The target is an HTH iclR-type domain-containing protein from an unclassified Caulobacter, possibly a single domain of it.

Target sequence: MKRRKTPFIARHHLNLGADYALRLIRVFTDLFDGDVGLALVFIAAAQAGTEHLRQSADYLESFAGEFFPDDLRRPISVSALARSLGLPVETTRRHVVKLAAGGYVRRTTNGGVIITSDILVRDDIQKVAGLNASNMERLIDGLMRAPKGR

Starting minibinder sequence: SLEDLTEAELIRRIEEAMEELEEEAGDDDDEELAFAKAVYHIAAAFIYVFGGGSKDVFIKLLEFLEQLRQ

The predicted pose of the binder on its target:
Amino acid sequence: MKRRKTPFIARHHLNLGADYALRLIRVFTDLFDGDVGLALVFIAAAQAGTEHLRQSADYLESFAGEFFPDDLRRPISVSALARSLGLPVETTRRHVVKLAAGGYVRRTTNGGVIITSDILVRDDIQKVAGLNASNMERLIDGLMRAPKGR
Amino acid sequence: SLEDLTEAELIRRIEEAMEELEEEAGDDDDEELAFAKAVYHIAAAFIYVFGGGSKDVFIKLLEFLEQLRQ
Repeated sequence: MKRRKTPFIARHHLNLGADYALRLIRVFTDLFDGDVGLALVFIAAAQAGTEHLRQSADYLESFAGEFFPDDLRRPISVSALARSLGLPVETTRRHVVKLAAGGYVRRTTNGGVIITSDILVRDDIQKVAGLNASNMERLIDGLMRAPKGR
Repeated sequence: SLEDLTEAELIRRIEEAMEELEEEAGDDDDEELAFAKAVYHIAAAFIYVFGGGSKDVFIKLLEFLEQLRQ
């Protein structure tokens, strides 16, 4: 009988990942006064704008320690956001409207959603970015303490 | 000292360390390496979302990868 080995993450690593994910959701949810829907749509829109650039170490090195220029960022449609989050399009659109009213996203002439550097430099967003960086440090610290031989 | 490296140099060192560990593993799965690579890509993604430095994150990740080499 043939046994196939699958890629897998040990139980400890899954627990570390879950802890980080929940902390990530919390710090962004707190930014939006407890509205997790706004937080998820904001994170998804921010991530989508740079997905195409993350495939190249050259871009990471070229802009290390800087914001990407806004003209390299790609808008994402409301329908693509909804699909990525598993949400109804109408629900996602309402969240985008609220985010735009709060100054957290911009709409393009084609109806896309984009988060530009003038938004990202806001004190409230940079505070959350710092908390998220601390959460990533916590995750990595957990890796360094993990028992070997599992 | 790793604190003397720029963020770009840390990224390059992390990628080199991951390549070396992949070569040592060959066809074998390495759970710790796979998770470290996932953490690196998550960290890089958030740098692109928020900008700004995440130098301490990359220092810690490089330290972990060096620990794996021992």

All structures and effects described here are computed, and none has been confirmed by experiment.

## Design 1: Y48I

Binder Y48, in helix 2, packs against target R54, L60 and F68 and hydrogen-bonds to the L60 backbone. In the model, Y48I appears to have no effect on binding. Isoleucine keeps only L60 and F68, which suggests that this hydrophobic contact matters more than the hydrogen bond. The starting design remains the best so far.

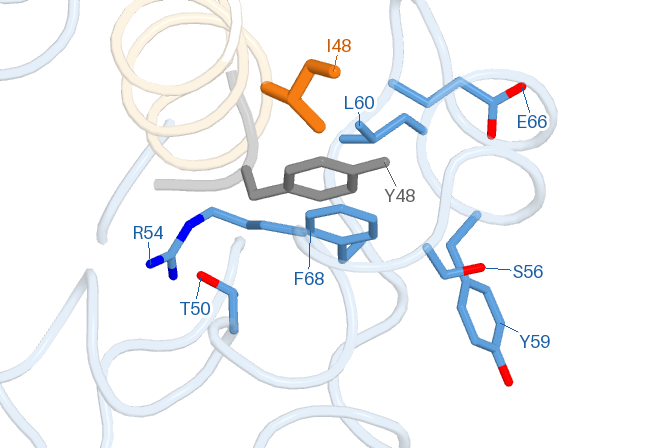
Y48I near target R54, L60 and F68, with the old side chain gray, the new one orange and target residues blue. Dashes in these pictures mark polar contacts in a single prediction; the text goes by what most predictions agree on, which may be fewer bonds.

## Design 2: I42L

Binder I42, also in helix 2, rests on target Y20. Predicted affinity after I42L is unchanged. Leucine meets the same ring, so either branched hydrocarbon seems to serve. I42 stays.

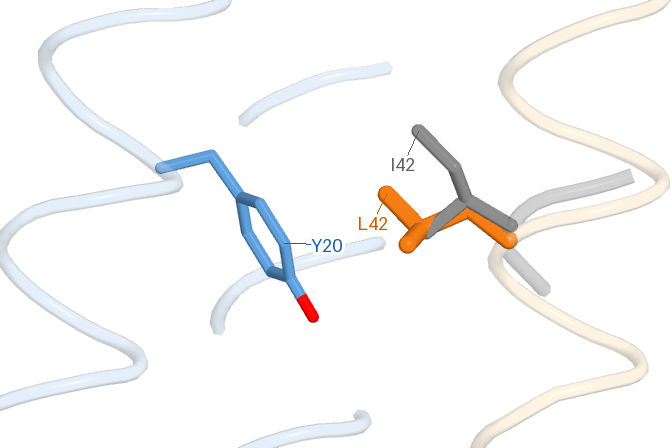
I42L beside target Y20.

## Design 3: Y48F

This mutation removes the hydroxyl from the binder tyrosine that lies against target R54, L60 and F68. With Y48F, predicted binding holds. Phenylalanine gives up R54 and the hydrogen bond but packs against target L60, F63, A64 and F68, plausibly an even trade. Y48 is retained.

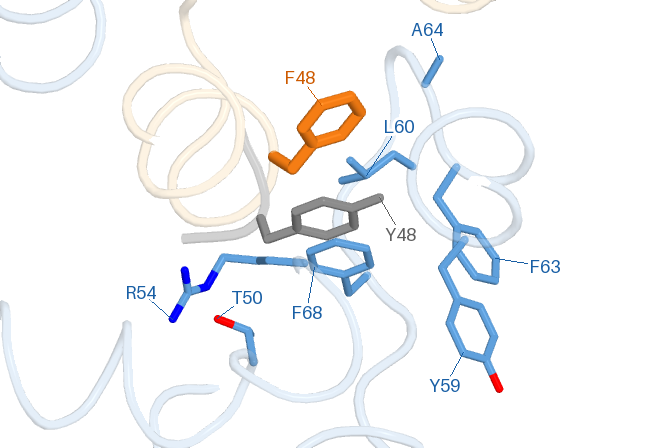
Y48F with target residues including L60, F63, A64 and F68.

## Design 4: F46W

Binder F46, in helix 2, touches the hydrophobic target residues L24 and F28. The expected effect of F46W on affinity is beneficial. Tryptophan keeps both contacts, reaches target I43, N132 and M136, and hydrogen-bonds to target Y20. Its larger ring probably fills the pocket better while supplying an NH donor. Nearby, binder I47 comes to rest on target L60. This becomes the best design so far.

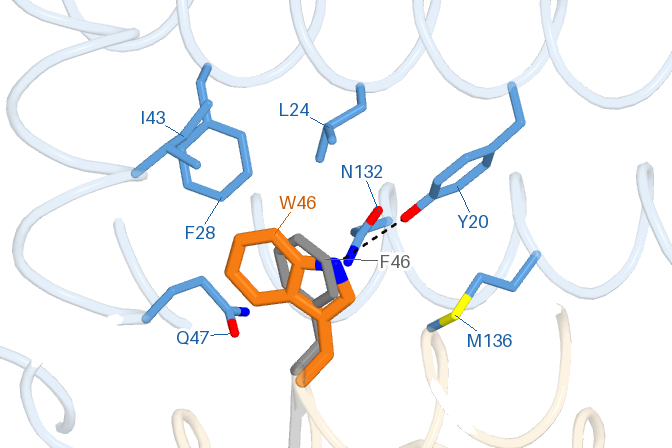
F46W among target Y20, L24, F28, I43, N132 and M136.

## Design 5: I47L

Binder I47 now packs against target L60. The I47L form is predicted to perform better than the best design so far. Leucine touches the same residue, and binder A8 replaces I11 as another partner of L60. The contacts do not explain the gain, though leucine generally suits a helix better than β-branched isoleucine. I47L is carried forward.

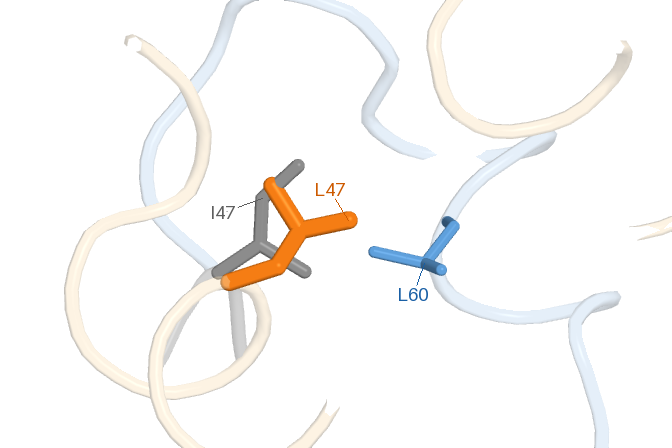
I47L against target L60.

## Design 6: E32A

Binder E32, in helix 2, only grazes target H13. E32A appears to leave modelled binding unchanged. Alanine is just as marginal a neighbor, so the carboxylate probably contributes little. E32 stays.

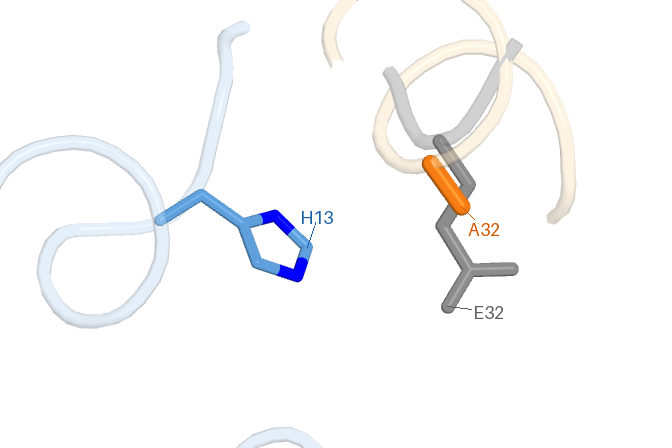
E32A near target H13.

## Design 7: W46Y

Binder W46 hydrogen-bonds to target Y20 and packs against L24, F28, I43, Q47, N132 and M136. Predicted affinity after W46Y is sharply reduced. Of these partners, tyrosine keeps only N132 and M136. Even phenylalanine reached L24 and F28, so smaller size is unlikely to be the whole cause; the hydroxyl may be poorly accommodated in the hydrophobic part of the pocket. W46 is retained.

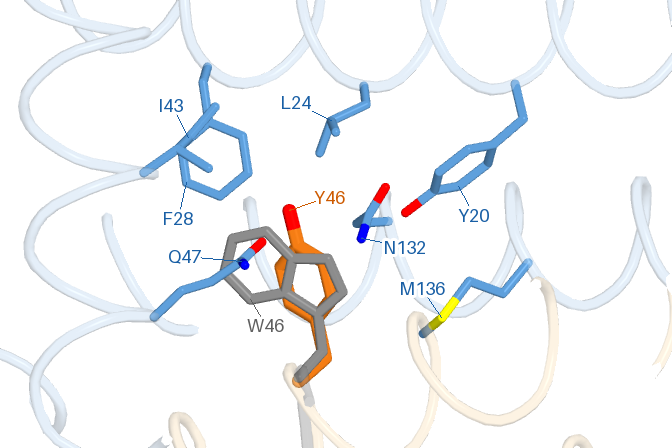
W46Y in the pocket lined by target Y20, L24, F28, I43, N132 and M136.

## Design 8: D56G

Binder D56, in helix 3, sits close to target E137, which is also negatively charged. With D56G, predicted binding improves. Glycine makes almost no contact with E137, so the benefit likely comes from relieving repulsion, although a change in backbone freedom could contribute. D56G joins the best design so far.

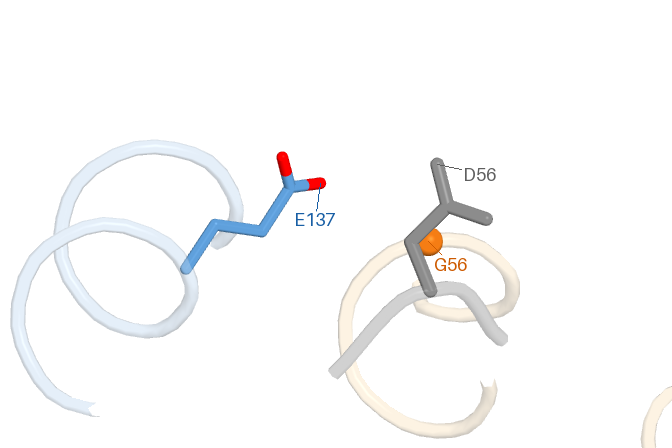
D56G near target E137.

## Design 9: I42G/Y48W

Binder I42 rests on target Y20, while binder Y48 now packs against target T50, L53, R54, L60 and F68 and hydrogen-bonds to the backbones of L53 and S56. The expected effect of I42G/Y48W on affinity is strongly detrimental.

Glycine leaves Y20 and merely brushes target M136. Tryptophan keeps the tyrosine's packing partners and adds target Y59, but forms neither hydrogen bond. Binder W46 also loses target I43. Lost packing, a destabilized helix 2 or the bulkier ring could be responsible, and the two mutations cannot be judged separately. Neither is kept.

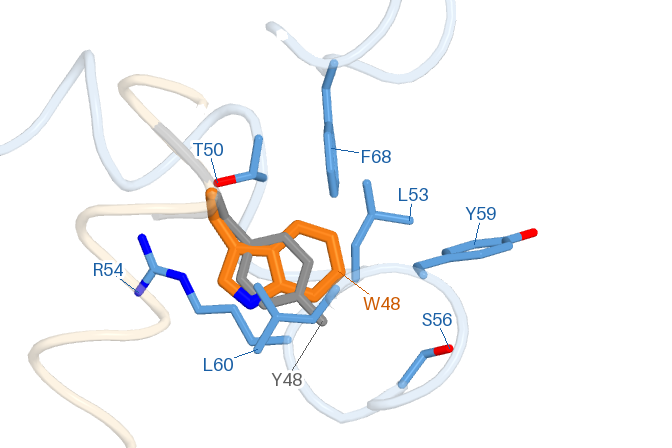
Y48W with target residues including L53, R54, Y59, L60 and F68.

## Design 10: E7Y/F35M

Binder E7, in helix 1, lies just at the edge of target A64 and G65, and binder F35, in helix 2, packs against target H13, L16, L139 and L143. The E7Y/F35M form is predicted to outperform the best design so far.

Tyrosine settles on G65, where the absence of a side chain may let a ring approach the backbone. Methionine keeps only H13 and L143, and binder Q67 gains a hydrogen bond to the backbone of target M144. Neither mutation can be credited alone, and both are carried forward.

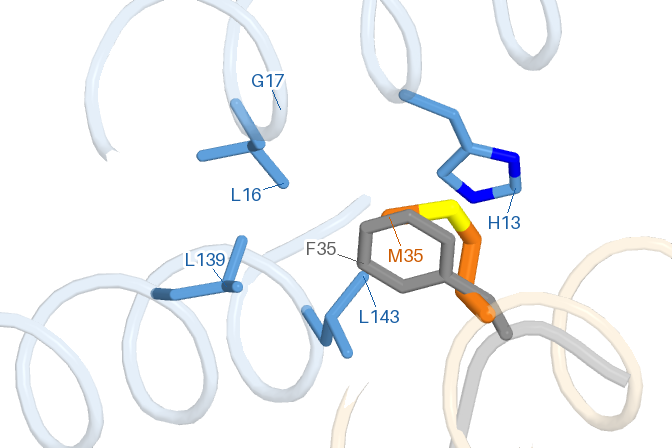
F35M near target H13, L16, L139 and L143.

## Design 11: F64L

Binder F64, in helix 3, lies against target L143 and M144. F64L appears to have no effect on computed binding. Leucine keeps both and adds target I140, suggesting that this patch needs hydrophobic cover but not necessarily a ring. F64 stays.

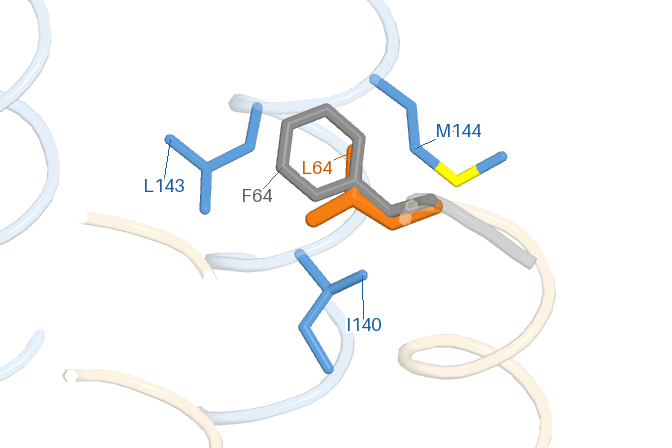
F64L against target I140, L143 and M144.

## Design 12: E32D

Binder E32 still makes only glancing contact with target H13. Predicted affinity after E32D is unchanged. The shorter aspartate hydrogen-bonds to H13, but at the rim of an interface such a bond may do little more than replace one to water. The mutation is not adopted.

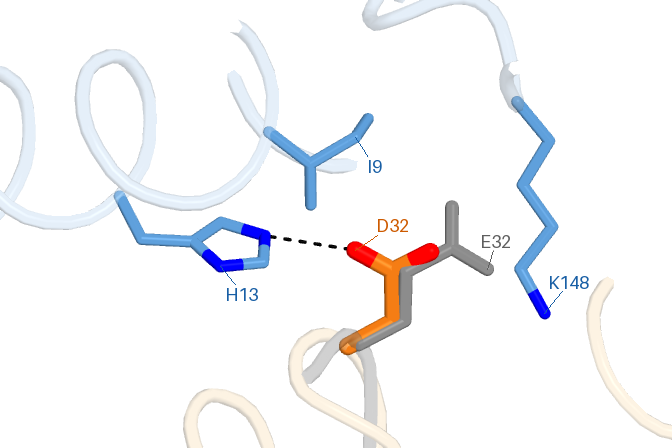
E32D near target I9, H13 and K148.

## Design 13: R12K

Binder R12, in helix 1, forms a salt bridge with target E61. With R12K, predicted binding holds. Lysine keeps the positive charge but finds no steady partner on the target, so the direct bridge seems dispensable. R12 is retained.

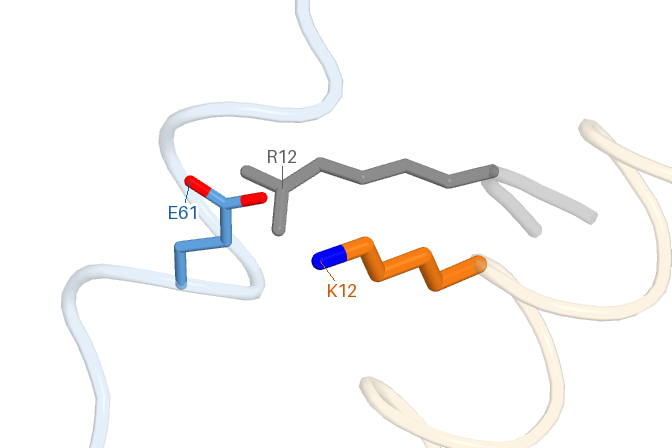
R12K near target E61.

## Design 14: E63Q

Binder E63, in helix 3, scarcely reaches target M144. No effect on affinity is expected from E63Q. Glutamine remains equally peripheral, and the charge here probably matters little. E63 stays.

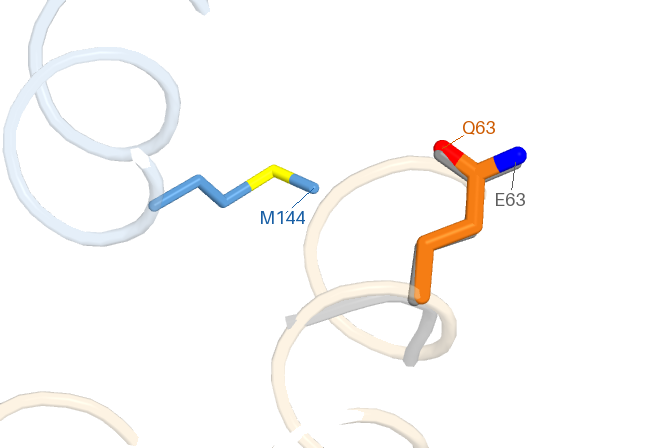
E63Q near target M144.

## Design 15: Y7R

Binder Y7 lies against target G65. The Y7R form is predicted to perform far worse than the best design so far. Arginine only skims target A64 and G65. Elsewhere, binder W46 loses both its hydrogen bond to target Y20 and its contact with N132, and binder V49 loses target Q47.

Glutamate also made little contact here in earlier designs, so the missing ring may not account for so large a drop. A wider shift in how the binder sits could contribute. Y7 is kept.

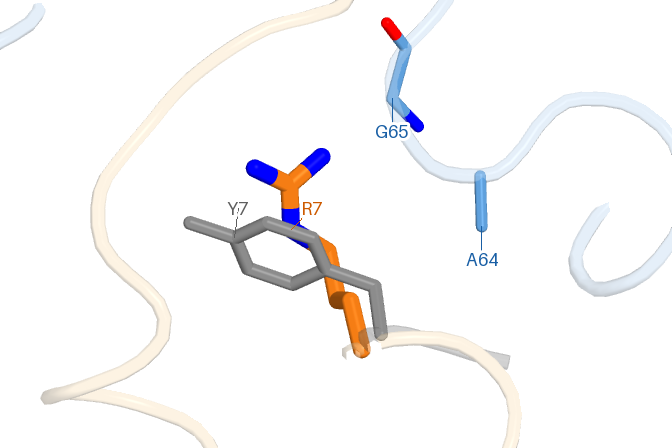
Y7R near target A64 and G65, with the old binder laid onto the new pose.

## Design 16: Y48F

Y48F returns in a changed setting, where binder Y48 hydrogen-bonds to the backbones of target L53 and S56 and packs against L53, R54, L60 and F68. Once more, Y48F appears to have no effect on modelled binding. Phenylalanine loses the hydrogen bonds but keeps the packing and adds target T50 and Y59, again suggesting that nonpolar contact can make up for the hydroxyl. Y48 stays.

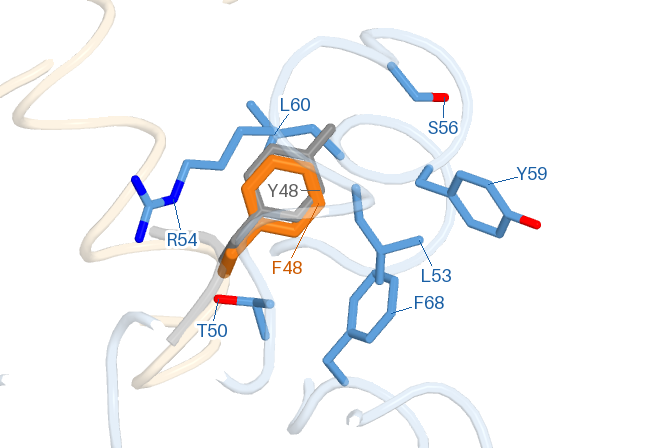
Y48F among target T50, L53, R54, S56, Y59, L60 and F68.

## What the predictions favor

The best design overall is design 10, which carries E7Y/F35M/F46W/I47L/D56G. It is predicted to bind far better than the starting design, and its interface is modelled with confidence.

Final sequence: SLEDLTYAELIRRIEEAMEELEEEAGDDDDEELAMAKAVYHIAAAWLYVFGGGSKGVFIKLLEFLEQLRQ

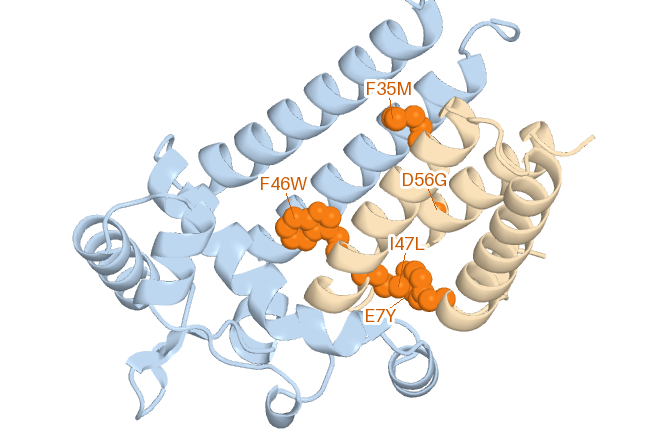
The final complex, with the target pale blue, the binder pale orange and side chains that differ from the start as orange spheres.

The predictions favor a largely hydrophobic interface centered on binder helix 2. Position 46 does best with tryptophan, which occupies the pocket of target L24, F28, I43 and M136 and hydrogen-bonds to Y20. Leucine is preferred to isoleucine at binder position 47, against target L60. Position 48 accepts tyrosine, phenylalanine or isoleucine over target L60 and F68, and position 42 takes isoleucine or leucine against target Y20. Binder V39, V49 and F50 extend this packing, though they were never varied.

On the flanks, the models favor binder Y7 over target G65 together with M35 against target H13 and L143. Binder position 64 accepts phenylalanine or leucine beside target L143 and M144, and glycine is preferred to aspartate at position 56. Binder V57 and K60 also meet the target, the latter through a salt bridge to D141, but are untested. Binder positions 12, 32 and 63 tolerate the substitutions tried.

The predictions argue against tyrosine at binder position 46, arginine at 7, the I42G/Y48W combination and a negative charge at 56, next to target E137.